# Side-chain substitutions in a minibinder against a Clp N-terminal domain protein

A phenylalanine in a loop near the start of the target chain marks one edge of the binding site, which continues across helices bearing both nonpolar and charged side chains. The target is a Clp protease N-terminal domain-containing protein from Streptomyces, possibly a single domain of it, and the binder is a 92-residue helical minibinder.

Target sequence: MQEHLPFTLNGKRALEDAGEVPVQQRDSRIAPEHVLYGILDPEDEVIVRIFRHLGTEAEPLRAEVLADLARFYAA

Starting binder sequence: MSGKYARIVKRLKKEAEKSVKKMRSPRFRKLFKELLDEIEKEVEEEEEEGEVILDILTILAILARFGGKNGGRVSKEELFKAAEERKKKNLA

All structures and binding effects here are computational estimates that await experimental testing. Each variant is made from the running best, initially the starting design, and compared with it. Substitutions are carried forward only where stated, and residues belong to the binder unless assigned to the target.

## The N-terminal loop and the charged edges

Variant 1 combines A83R and E84Y in binder helix 4, where A83 rests on target F7 and E84 on target P6 and F7. Computed binding is essentially unchanged. R83 lies against both target residues and hydrogen-bonds to the backbone of target P6, whereas Y84 only grazes that proline, so a gain may offset a loss.

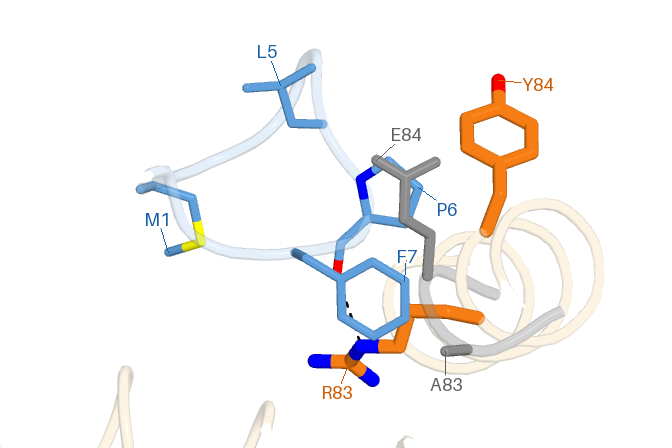
A83R and E84Y beside target P6 and F7, with old side chains in gray, new ones in orange and target residues in blue. Each close-up shows one of several predicted models, with close polar atoms joined by dashes; the text follows the consensus of the predictions, so the two can differ.

Variant 2 pairs E49D, at a helix 3 residue that forms a salt bridge with target R49, with A83K beside target F7. It ranks about the same. The shorter D49 keeps the bridge and touches target V46, while K83 still meets target F7, which probably leaves both roles filled.

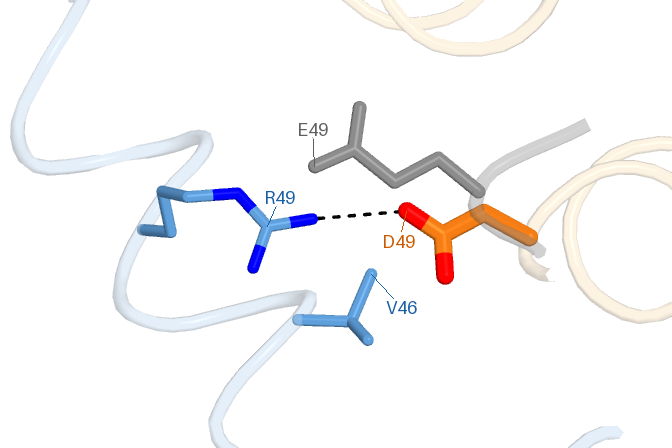
E49D near target V46 and R49.

Variant 3 alters the binder's loops with R24Y and R73A. R24 has a salt bridge to target D68, a backbone hydrogen bond to target E33 and contact with target F72; R73 only brushes target R29. Predicted affinity decreases. Y24 keeps the same neighbors but neither polar interaction, A73 rests on target R29, and F28 loses target L36. The missing R24 interactions are a plausible cause, although neither substitution is tested alone.

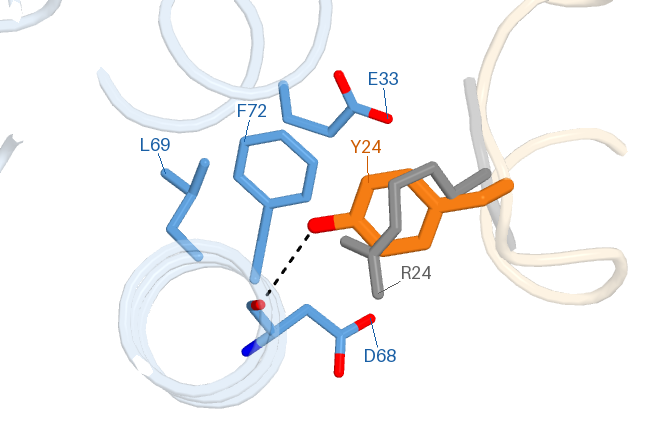
R24Y among target E33, D68 and F72.

Variant 4 carries D55K, F80M and E84D. D55, in helix 3, lies against target F7 and hydrogen-bonds to both the backbone and side chain of target T8. F80 touches target L15, and E84 touches target P6 and F7. This variant is expected to be a weaker binder. M80 keeps its contact and D84 has little left, while K55 stays by target F7 without the hydrogen bonds. A lysine side chain cannot accept hydrogen bonds as a carboxylate does, which may explain much of the decline.

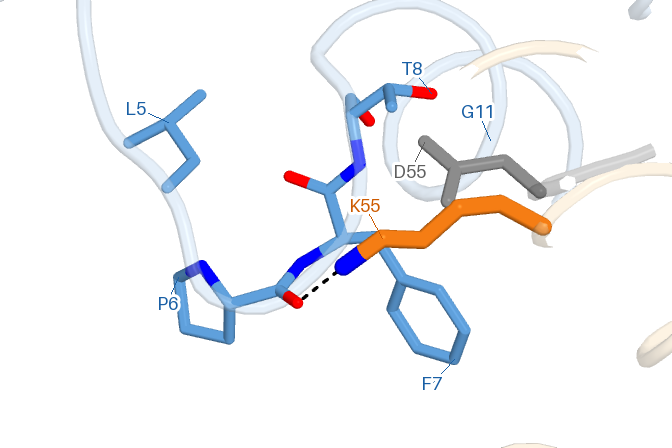
D55K beside target F7, T8 and G11.

Variant 5 introduces E42N, at a helix 2 residue that skims target H53, and V52F, at a helix 3 residue touching target N10 and V46. Computed binding goes up, and both substitutions enter the running best. F52 reaches target N10, G11 and I47, F80 picks up target L5, and N42 has no consistent partner. The larger ring plausibly fills space beside the target's glycine, though removing the charge at position 42 could also contribute.

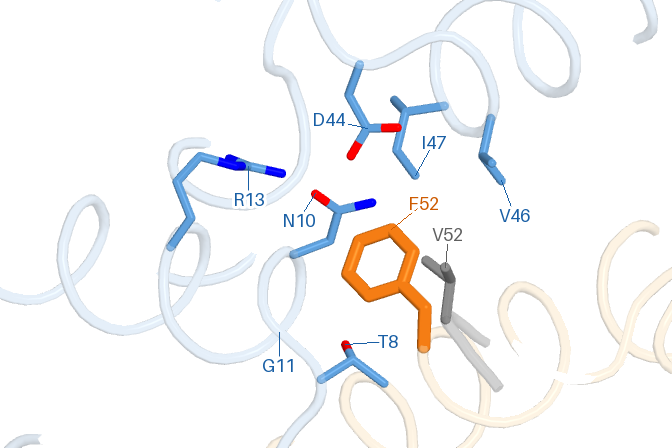
V52F among target N10, G11, V46 and I47.

In variant 6, E45G changes a loop residue with no lasting target contact, and F80L replaces a ring lying on target L5 and L15. The predicted effect is neutral. L80 keeps both partners and adds target F7, suggesting that an aliphatic side chain can serve here.

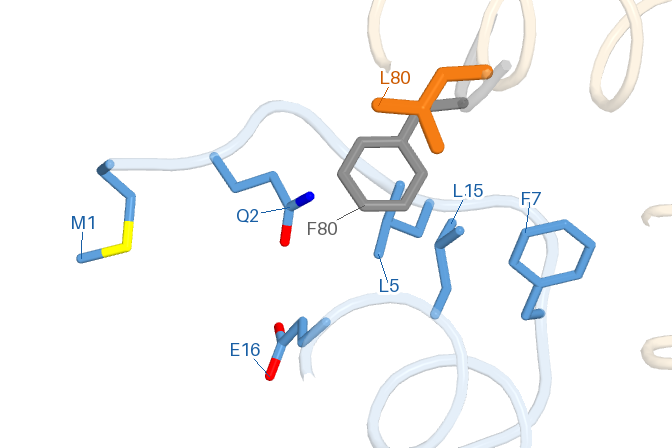
F80L near target L5, F7 and L15.

## The central nonpolar surface and its borders

Variant 7 combines M23R and E49A. The loop residue M23 covers target P32, E33 and L36, while E49 touches target V46 and pairs with target R49. Predicted affinity decreases sharply. No reliable bound arrangement emerges, so new contacts cannot be assigned. Placing a charge against proline and leucine, deleting a salt bridge, or both could be responsible.

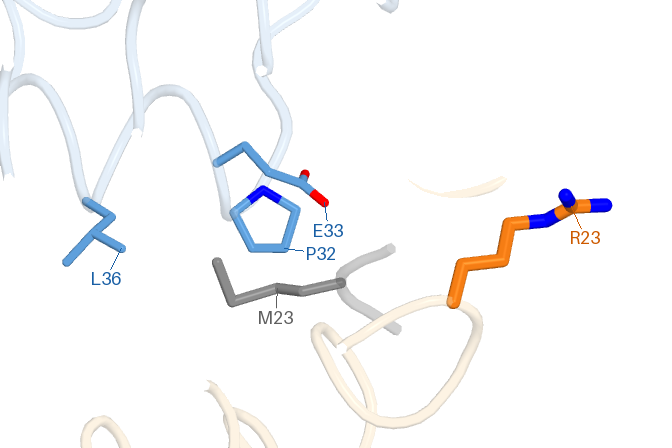
M23R near target P32, E33 and L36, with the variant superimposed on the earlier design's pose.

Variant 8 makes F32L and I39M in helix 2 and V74P in a loop. F32 sits against target L36 and I39, binder I39 grazes target I50, and V74 shares a backbone-to-backbone hydrogen bond with target I30. The variant ranks better and becomes the running best. L32 makes only light contact, M39 settles against target I50, and P74 preserves the hydrogen bond. Elsewhere, S19 meets target P32 and K76 rests on target E16. Methionine's reach or a loop stiffened by proline might help, but the contributions cannot be separated.

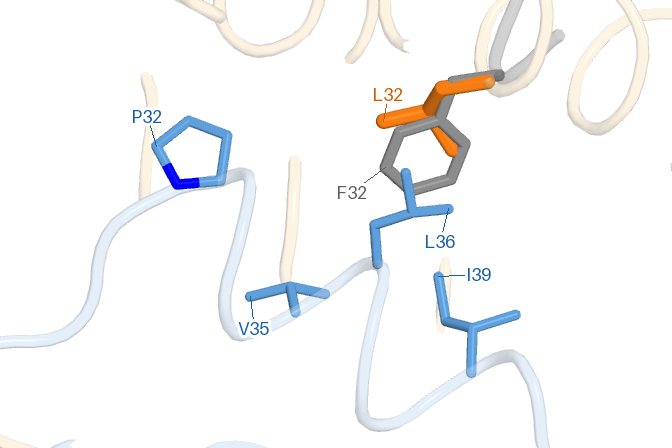
F32L beside target L36 and I39.

Variant 9 joins N70R, at a loop residue in faint contact with target R29, to E84A, over target P6 and F7. Predicted affinity holds steady. R70 finds no regular partner and A84 still touches target P6, so the glutamate at position 84 appears dispensable.

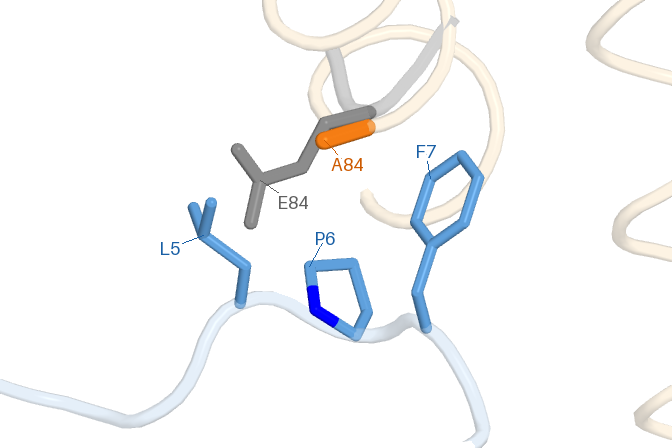
E84A next to target P6 and F7.

Variant 10 contains E49K, D55R and E84D. The original residues supply, respectively, the salt bridge to target R49, the hydrogen bonds to target T8, and contact with target P6 and F7. The predicted effect is strongly negative, and the binder cannot be placed on the target with confidence. The charge reversals are the likely cause: K49 would face a target arginine, and R55 could not replace the carboxylate as an acceptor.

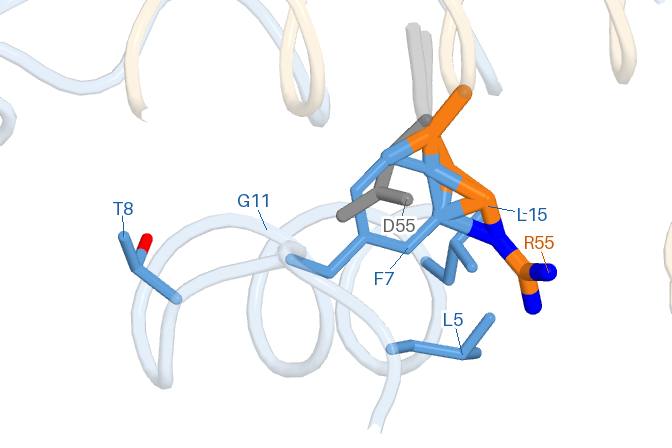
D55R with target F7, T8 and G11.

## Binder helices 2 and 3

Variant 11 places R27M and E34L in helix 2, where R27 forms a salt bridge with target E64 and E34 lightly touches target L54. Computed binding stays about level. M27 lies against target E64, and L34 remains marginal. This bridge seems replaceable, perhaps because competition from water limits its value.

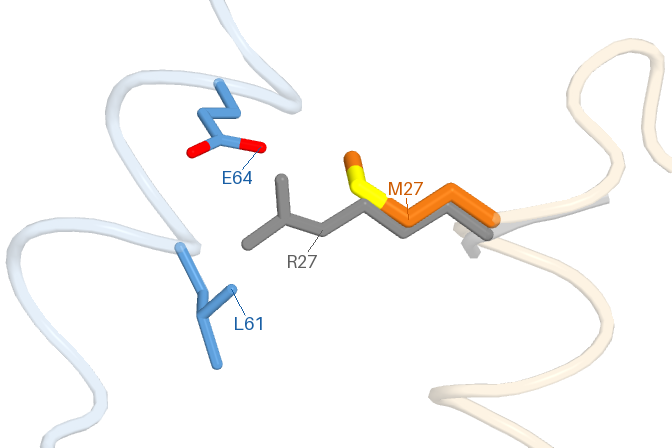
R27M near target L61 and E64.

Variant 12 comprises E38R, L60F and P74I. E38 lies along target I50, H53 and L54, L60 touches target V35, and P74 bonds to the backbone of target I30. Its ranking is essentially unchanged. R38 keeps the same neighbors, I74 keeps the backbone bond, and F60 adds target P32, while S19 loses that proline. With the main contacts conserved, small gains and losses may cancel.

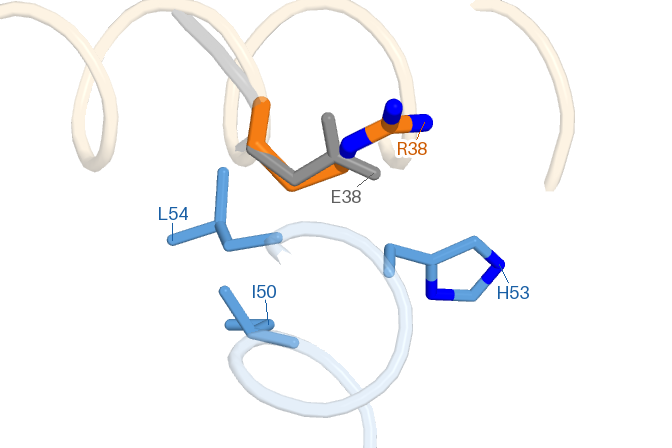
E38R alongside target I50, H53 and L54.

Variant 13 introduces two tryptophans, F28W and D55W. F28 nestles among target L36, E64, V65 and D68, and D55 bonds to target T8 while touching target F7 and G11. Computed binding goes down. W28 reaches target L61 and hydrogen-bonds to target D68, but R24 loses its bridge to that aspartate. W55 exchanges the bonds to target T8 for one to the backbone of target G11, and I59 loses target F7. The bulky rings seem to disrupt more useful interactions than they create.

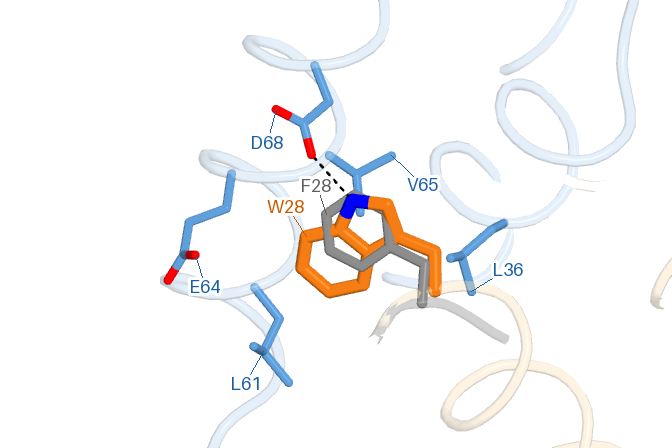
F28W among target L36, L61, E64, V65 and D68.

Variant 14 combines L32Y, D55Y and E84F. L32 skims target L36 and I39, D55 holds target T8, and E84 lies over target P6 and F7. It is expected to be a much weaker binder. Y32 hydrogen-bonds to the backbone of target P32 and L36, and F84 keeps its neighbors, but Y55 makes no bond to target T8. M23, I59 and L63 also lose contacts. Every variant replacing D55 ranks worse, which implicates the aspartate, although other substitutions always accompany its loss.

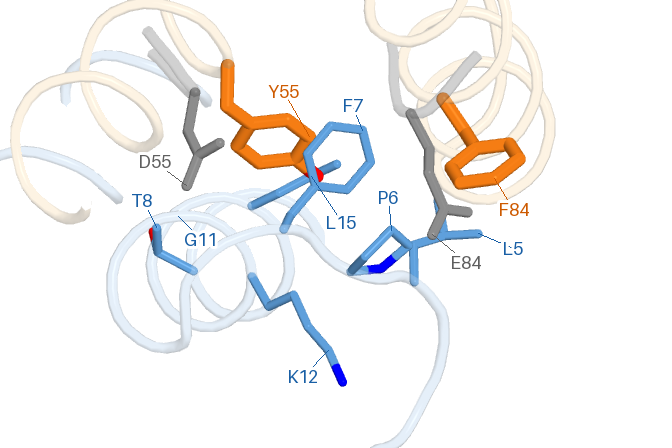
D55Y and E84F around target P6, F7, T8 and L15.

## The target loop around I30 and neighboring helices

Variant 15 makes L31I and R73K. L31 contacts target L36, F51 and L61, while R73 runs along target R29, I30 and A31, close to the arginine's like charge. Predicted affinity shows no clear change. I31 retains only target L61, whereas K73 keeps its neighbors and adds a backbone hydrogen bond to target R29, possibly compensating.

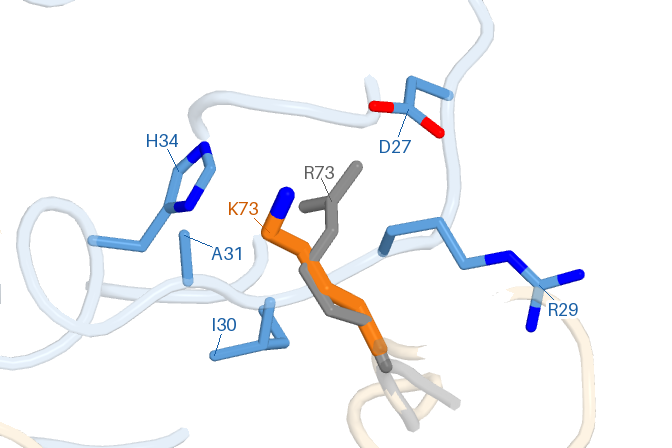
R73K beside target R29, I30 and A31.

Variant 16 changes two helix 4 lysines through K76R and K87F. K76 touches target L15 and I30 and forms a salt bridge with target E16; K87 hydrogen-bonds to the backbone of target P6. The variant ranks worse. R76 lies against target G19 and I30 without the bridge, and F87 touches target P6 with a ring that cannot supply the hydrogen bond. Either polar loss could account for the result.

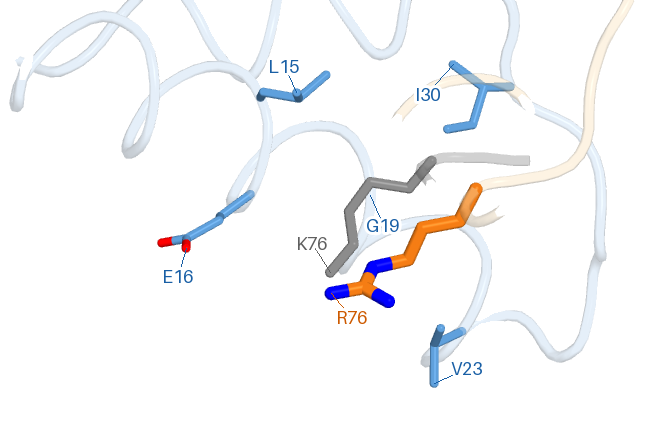
K76R near target E16, G19 and I30.

Variant 17 replaces two helix 3 leucines with L60Y and L63Q. L60 contacts target V35, and L63 contacts target A31 and P32. Predicted affinity increases, and the pair is carried forward. Both new residues keep those contacts, while Y60 hydrogen-bonds to the backbone of target P32 and L36, and Q63 to that of target I30. Polar tips that satisfy the target's main chain without sacrificing packing are the probable benefit. The neutral result of variant 12, whose F60 lacks the hydroxyl, fits this reading without isolating either substitution.

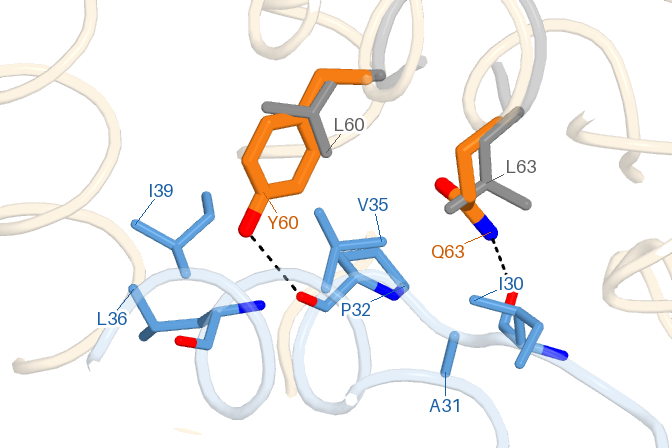
L60Y and L63Q along target I30, A31, P32, V35 and L36.

Variant 18 pairs L35H, at a helix 2 residue set against target F51 and L54, with P74E, at the backbone link to target I30. Computed binding goes down steeply. H35 contacts target I50 and F51, but E74 has no stable contact, R73 leaves target R29 and I30, and Y60 loses its bond to target P32. A polar ring on a nonpolar patch and a loosened loop may both contribute. Valine and isoleucine also support the backbone link, so it does not require proline.

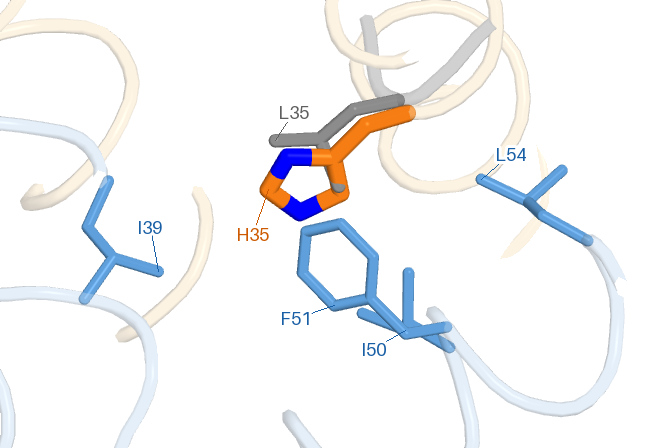
L35H among target I50, F51 and L54.

Variant 19 combines S19I, at a helix 1 residue touching target P32, with L36E, at a helix 2 residue lacking any consistent target partner. The predicted effect is negative. I19 still touches target P32, while K22 loses it and F80 loses target F7. These shifts do not clearly explain the result; the new glutamate might disturb the binder's own packing.

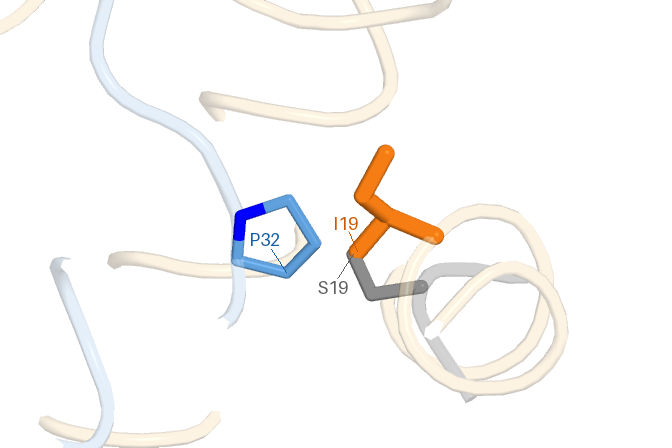
S19I next to target P32.

## The interface as a whole

The best design overall is variant 17, which ranks far better than the starting design and carries F32L, I39M, E42N, V52F, L60Y, L63Q and V74P.

Final binder sequence: MSGKYARIVKRLKKEAEKSVKKMRSPRFRKLLKELLDEMEKNVEEEEEEGEFILDILTIYAIQARFGGKNGGRPSKEELFKAAEERKKKNLA

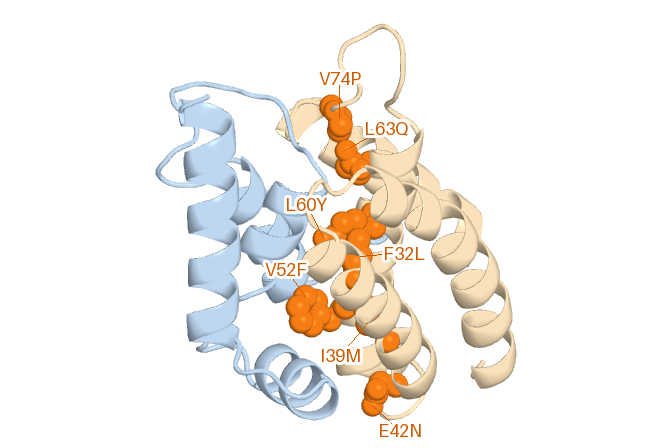
The final complex, with the target in pale blue, the binder in pale orange and side chains that differ from the start as orange spheres.

The predictions favor a broad nonpolar face with well-placed hydrogen bonds. M23, F28, L31, L35, I56 and I59 cover the target's helices, L79 and F80 meet target L15, and an aromatic residue at position 52 suits the space by target G11 and I47. Tyrosine at 60 and glutamine at 63 are favored together, combining packing with bonds to the target backbone. Proline, valine or isoleucine at 74 maintains the link to target I30.

The better-ranked designs also keep aspartate at 55 for target T8, arginine at 24 for target D68, an acidic residue at 49 for target R49, and lysines at 76 and 87. Positions 27, 38, 83 and 84 appear more tolerant. Because the substitutions come in groups, these assignments remain inferences. On that basis, the predictions favor avoiding basic or bulky residues at 55, loss of the acid at 49, charged or polar replacements at 23, 35, 36 and 74, and large rings that gain contact at the expense of existing salt bridges and hydrogen bonds.